Side-chain requirements of a nanobody designed against a cytidyltransferase-like protein

The target is a bacterial cytidyltransferase-like domain-containing protein: MIVVAVSGGFDPLHVGHLRSIKEAAKLGDKFMVILTRDDQLIQKKGYCFMPYEERKEILESIEGVDIVVPNVDAGITSNESLKYYRPDIFAKGGDRTEDNMPEIEKTTCKKIGCKIVYGVGGEKIQSSSWLVKKSTEQRNKVLVTAK

The starting nanobody, numbered sequentially along its chain, is: EVQLVESGGGLVQPGGSLRLSCAASGFTFDNYDAIHWVRRAPGKGEELVAYLLLFGGSTYYADSVKGRFTISADISKNTAYLQMNSLRVEDTAVYYCARTSITDYDAATGLDFDHWGQGTLVTVSS

Predicted complex (target, then binder):
């Protein structure tokens, strides 16, 4: 049995995430999402768009997602999560390469026998941060013009 | 009532074997469960010995027991096991079974162990 894992905040989820999940799920028999906690999102990007339990429920509703588990790291990497959950394949999105991935995660994957697959989901076509920024900009335009 | 009951401890000579059992009642083990064996030696803190993730069957062993201990589960009997071979005096401890759902979230600590047994004593002595 081959367990494939992805990690991320999915905050908010977008179509790029769905494409990556769909491709990653084909790499093995079971598909796990290691889901970033609210406190980690606040540390990483200064806000949490949607609470963990809501993001989890949405992800669990996606065809191909077998399980959603919390990231167990103290920081913003997935290193301790990889050590604990021990997936067989760790799938990375289209903007991740061997050169820009944290060295500690690569070392951990080697030690636990976890293969890293890069570029899953093709080119990055959407960003959760961009969606949030764009919505804020659109709202500010409305407020200024309504004066 | 939700319970985990450990059994199979006892007195054994160095080089011997024991099989510990962890029987669950009041709930059924499922794919979301992680089963842990933790031990506490006299005068020492807790040491994580092994765990089994029922999702995918992945296992972990502490370096001190790797190659000698095997964790397993029989879902039809709602029971987990720790097969302990080539026992050493330093394996003497109270062994606890602990379970958590790997999907549970705790903002302060991450995973929670939500069920513990009372422990079973293993004494390795000549």
């Amino acid at each position: 049995m081959i367990v494939v894992a992805v990690s991320g905040g999915f905050d908010p989820l977008h179509v790029g995430h769905l494409r990556s999940i769909k491709e990653a799920a084909k790499l093995g028999d079971k598909f796990m999402v290691i889901l970033t906690r609210d406190d980690q999102l606040i540390q990483k990007k200064g806000y949490c768009f949607m609470p963990y339990e809501e993001r989890k429920e949405i992800l669990e509703s996606i065809e191909g997602v077998d399980i959603v588990v919390p990231n167990v790291d103290a920081g913003i990497t997935s290193n301790e999560s990889l050590k604990y959950y021990r997936p067989d394949i760790f799938a990375k999105g289209g903007d991740r390469t061997e050169d820009n991935m944290p060295e500690i995660e690569k070392t951990t994957c080697k030690k636990i026998g976890c293969k890293i697959v890069y570029g899953v989901g093709g080119e990055k076509i959407q960003s959760s941060s961009w969606l949030v920024k764009k919505s804020t900009e659109q709202r500010n335009k409305v407020l200024v013009t309504a004066k | 009532e939700v319970q985990l009951v450990e059994s199979g401890g006892g007195l054994v000579q160095p080089g011997g074997s024991l099989r510990l059992s962890c029987a669950a009642s009041g709930f059924t083990f499922d794919n979301y469960d992680a089963i842990h064996w933790v031990r506490r030696a006299p005068g020492k803190g807790e040491e994580l010995v092994a765990y089994l993730l029922l999702f995918g069957g992945s296992t972990y062993y502490a370096d001190s027991v790797k190659g000698r201990f095997t964790i397993s589960a029989d879902i039809s009997k709602n029971t987990a096991y720790l097969q302990m071979n080539s026992l050493r005096v330093e394996d003497t401890a109270v062994y606890y079974c602990a379970r958590t759902s790997i999907t549970d979230y705790d903002a302060a600590t991450g995973l929670d162990f939500d069920h513990w047994g009372q422990g079973t004593l293993v004494t390795v002595s000549s």

All structures and effects on binding described here are computed, not measured.

The first round makes Thr103→Met in CDR3 of the starting design, which serves as the initial reference, and gives a poorer predicted binder. Thr103 rests against Ile67 in a target strand. The variant cannot be placed reliably on the target, so it is only an inference that the longer methionine fits badly there.

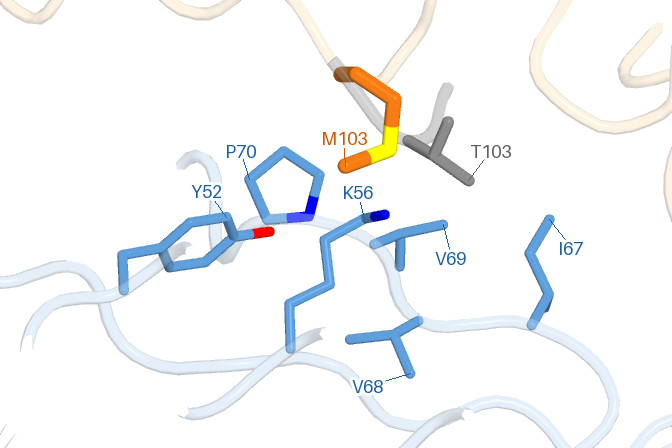
Thr103→Met near target Ile67, Val68 and Val69, with the old side chain in gray, the new one in orange and target residues in blue. Only one of the repeated predictions is pictured each time, with dashes for its possible hydrogen bonds; the discussion ignores those that don't recur across predictions.

Ala107→Ser, also in CDR3, leaves predicted binding essentially unchanged. Neither small side chain keeps a steady contact with the target. Nearby, binder Tyr105 exchanges its packing against target Tyr52 for Pro70 and Val72, with no evident net benefit, and the mutation is not retained.

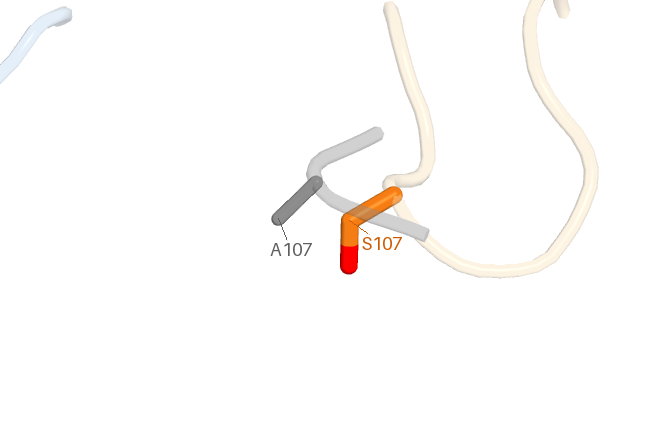
Ala107→Ser, with no target residue near enough to be drawn.

Tyr51→Met/Tyr105→Arg brings a predicted loss. In the reference, Tyr51 of CDR2 hydrogen-bonds to the backbone of target Lys83 and Tyr84 and lies against Tyr84 and Arg86, while Tyr105 of CDR3 meets target Arg37 and Tyr52. Methionine lacks the ring and hydroxyl, and arginine may be repelled by Arg37, but the variant's binding mode is uncertain and the two effects cannot be separated.

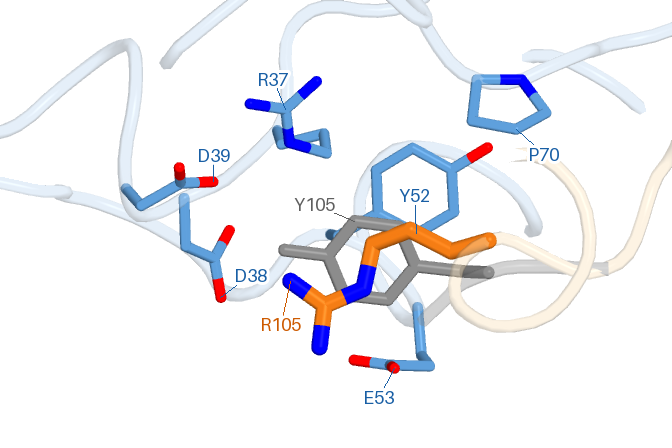
Tyr105→Arg among target Arg37, Asp38, Asp39 and Tyr52.

With Leu53→Phe in CDR2, the nanobody is a poorer predicted binder. Leu53 sits against the helical target residues Tyr84 and Tyr85. No dependable model of the new complex emerges, but since both side chains are hydrophobic, the likely difficulty is the size and shape of the ring.

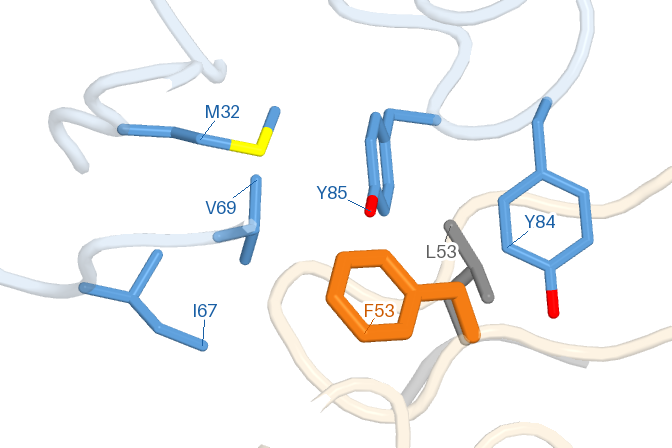
Leu53→Phe beside target Met32, Ile67, Val69, Tyr84 and Tyr85.

The next round, Tyr51→Arg, produces a large predicted loss. Where tyrosine grips the target from Lys83 to Arg86, the variant has no well-defined position. A flexible, charged chain is probably a poor substitute for a ring that holds its hydroxyl against the target backbone, especially beside the positive Arg86.

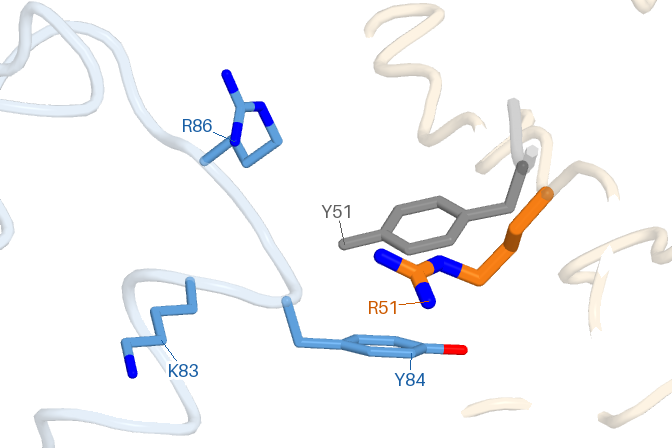
Tyr51→Arg with target Lys83, Tyr84 and Arg86.

Tyr51→Trp gives a much poorer predicted binder. The modelled complex is too uncertain to supply new contacts, but aromatic character alone appears insufficient. Tryptophan is bulkier and presumably cannot put its hydrogen-bond donor where tyrosine puts its hydroxyl.

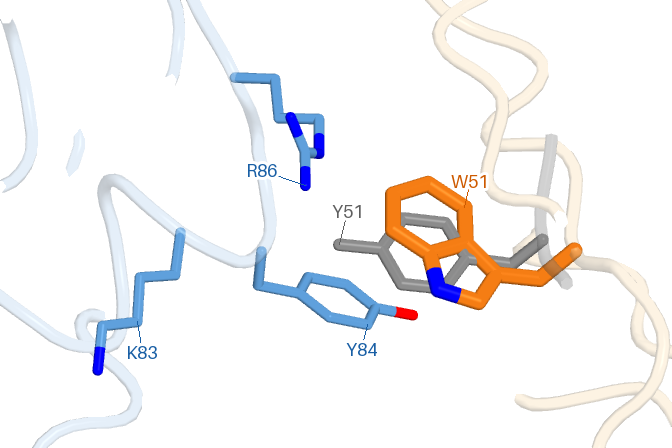
Tyr51→Trp with target Lys83, Tyr84 and Arg86.

A double mutation in CDR2, Phe55→Tyr/Thr59→Ile, causes a large predicted loss. Phe55 nestles against target Lys30, Met32, Asp66 and Ile67, and Thr59 hydrogen-bonds through its backbone to target Arg86. Isoleucine could in principle keep that bond, but the variant's placement is unresolved, and this round alone cannot apportion the loss.

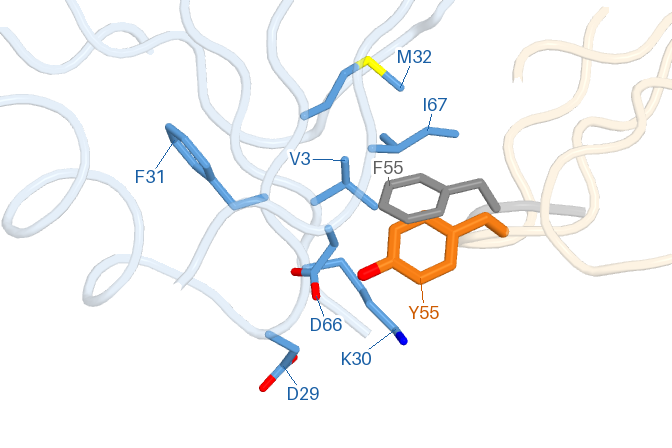
Phe55→Tyr from the double variant, laid onto the reference pose near target Lys30, Met32, Asp66 and Ile67.

Phe55→Tyr on its own makes a much poorer predicted binder, so one added hydroxyl suffices for a large loss. Again there is no trustworthy pose. Plausibly, the hydroxyl crowds the patch around target Met32 and Ile67 or is buried without a partner. The starting design remains the reference.

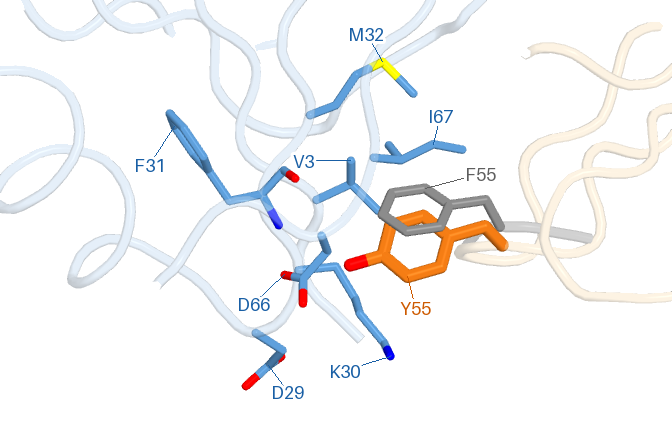
Phe55→Tyr alone, laid onto the reference pose near target Val3, Lys30, Met32 and Ile67.

Ala107→Phe yields a predicted gain. Alanine has no lasting contact, whereas phenylalanine reaches target Val72 and Tyr84, and the neighbouring binder residue Ala108 also settles against Val72. Since serine made no appreciable difference here, the benefit seems to require a side chain large enough to cover this hydrophobic surface. The variant becomes the reference.

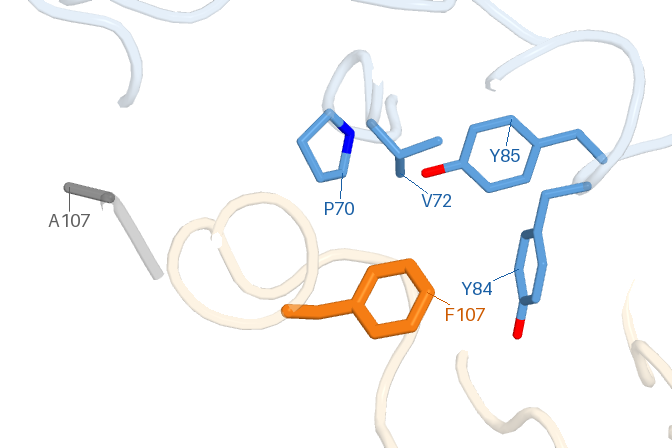
Ala107→Phe near target Pro70, Val72, Tyr84 and Tyr85, with the earlier binder laid onto the new pose.

Adding Asp104→Ser in CDR3 gives a better predicted binder, and the mutation is carried forward. Both residues only graze target Pro70, so the contacts do not explain the result. Removal of a negative charge or a change in the loop's preferred shape may contribute.

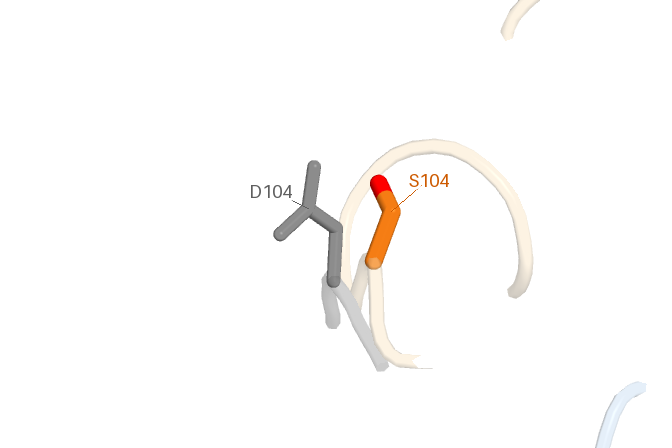
Asp104→Ser, with no target residue within drawing distance.

In CDR1, Asn31→Gly/Tyr32→Ser results in a predicted gain, and both mutations join the reference. Beforehand, Tyr32 leans on target Ile67 and Asn31 has no stable contact; afterwards, both small residues merely brush Ile67. Added packing therefore does not account for the gain. A slimmer, more flexible loop might let the rest of the interface seat better, though neither mutation can be credited individually.

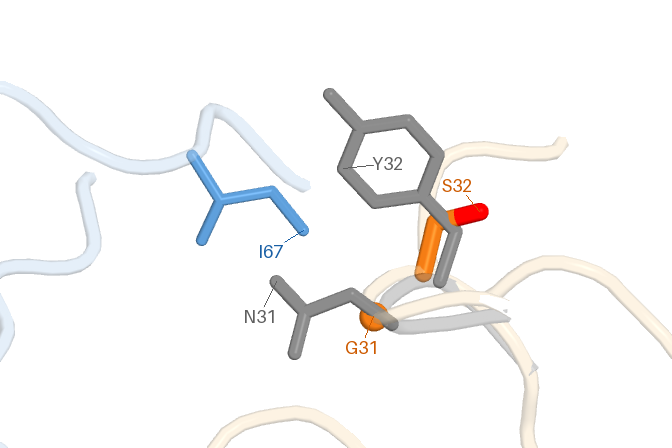
Asn31→Gly/Tyr32→Ser beside target Ile67.

The Tyr51→Arg/Ile102→Phe variant is a much poorer predicted binder than this reference. Arg51 still touches target Tyr84 but lacks the backbone hydrogen bonds and the packing against Arg86. In CDR3, Ile102 contacts target Ile67, Val69 and Tyr85, and phenylalanine trades Ile67 for Tyr84. Elsewhere, binder Ser58 loses its hydrogen bond to the target's Arg86 backbone, while binder Thr103 and Ala108 part from target Ile67 and Val72, respectively. Because Tyr51→Arg is already costly in the starting design, the share due to Phe102 is unknown.

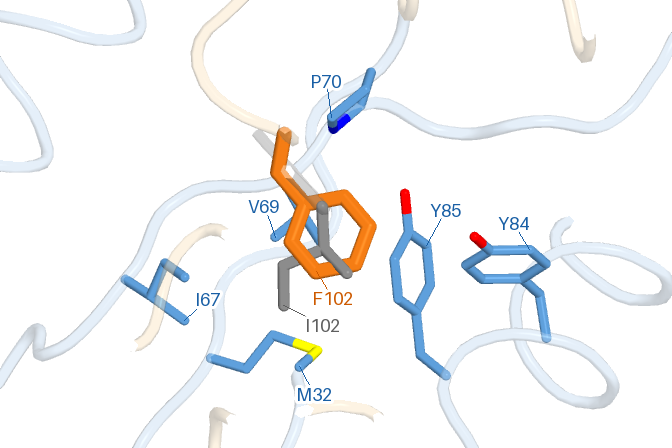
Ile102→Phe among target Ile67, Val69, Tyr84 and Tyr85.

Thr100→Phe in CDR3 leads to a predicted loss and is set aside. The ring turns a glancing contact with target Tyr84 into real packing, and binder Phe107 regains a contact with target Val72 that the reference no longer shows. However, binder Ile102 comes away from target Tyr85. The extra bulk may disturb its neighbours, illustrating that new contacts need not improve an interface.

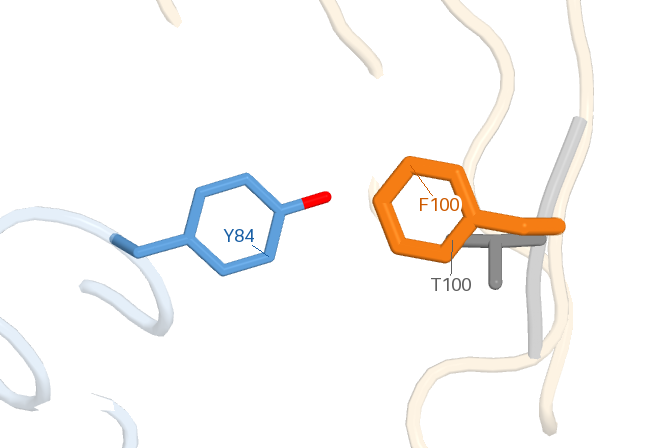
Thr100→Phe next to target Tyr84.

Made alone in the current reference, Tyr51→Arg gives a large predicted loss. Of the tyrosine's interactions, only packing against target Tyr84 survives. Binder Ser58 and Thr59 both lose their hydrogen bonds to target Arg86, although Ser58 now rests against it, and binder Phe107 replaces Ala108 on target Val72. This suggests that Tyr51 also helps align the adjoining stretch of CDR2.

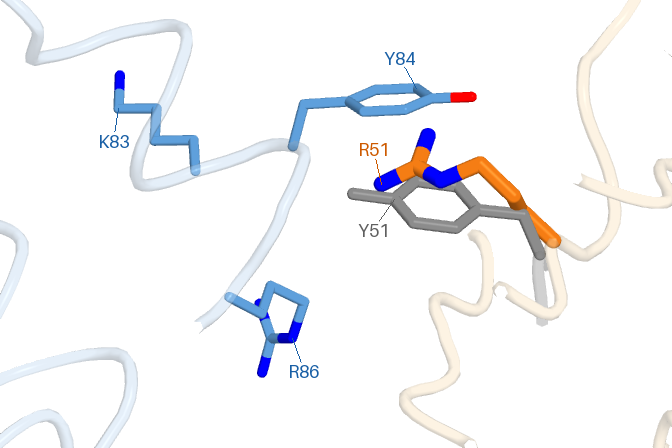
Tyr51→Arg in the current reference, with target Lys83, Tyr84 and Arg86.

Tyr51→Leu makes the nanobody a much poorer predicted binder. Leucine stays in contact with target Tyr84, but its side chain cannot hydrogen-bond and no longer packs against Arg86. Taken with the other replacements, this implies that the position needs both a ring and a precisely placed hydroxyl.

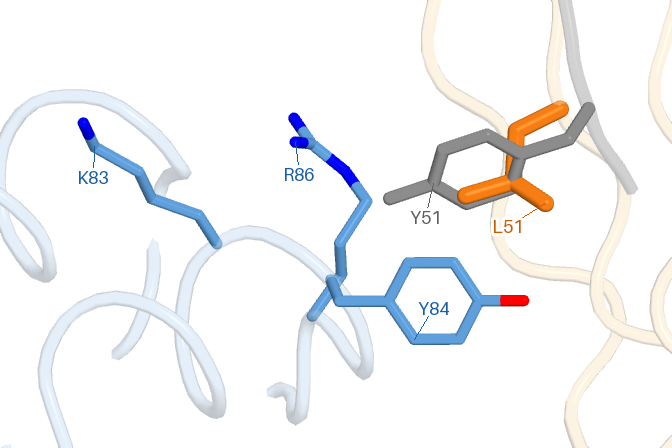
Tyr51→Leu with target Lys83, Tyr84 and Arg86.

The best design overall carries Asn31→Gly/Tyr32→Ser/Asp104→Ser/Ala107→Phe. It is a far better predicted binder than the start, with a confidently modelled interface, and its sequence is: EVQLVESGGGLVQPGGSLRLSCAASGFTFDGSDAIHWVRRAPGKGEELVAYLLLFGGSTYYADSVKGRFTISADISKNTAYLQMNSLRVEDTAVYYCARTSITSYDFATGLDFDHWGQGTLVTVSS

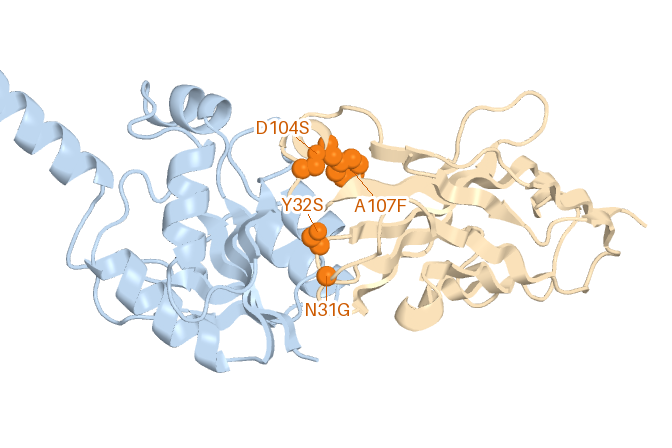
The whole final complex, with the target in pale blue, the binder in pale orange and the side chains that differ from the start as orange spheres.

For this target, the predictions favor a binder that covers the hydrophobic strand residues Met32, Ile67 and Val69 while anchoring to the segment from Lys83 to Arg86. In CDR2, that means tyrosine at 51 for hydrogen bonds to the target backbone, leucine at 53 against target Tyr84 and Tyr85, and phenylalanine at 55 against target Val3, Met32 and Ile67. Hydrogen bonds from binder His36 to target Tyr84, and from binder Ser58 and Thr59 to target Arg86, complete the modelled anchor.

In CDR3, the favored arrangement keeps branched Ile102 and Thr103 on target Ile67, and Tyr105 against target Arg37 and Tyr52, where it also bonds to the Asp38 backbone. A large hydrophobic ring at binder position 107 extends the interface over target Tyr84, while small, uncharged residues suit position 104 and, as a pair, 31 and 32. The predictions argue against replacing Tyr51, adding a hydroxyl to Phe55, or introducing bulk such as phenylalanine at 53 or 100 and methionine at 103.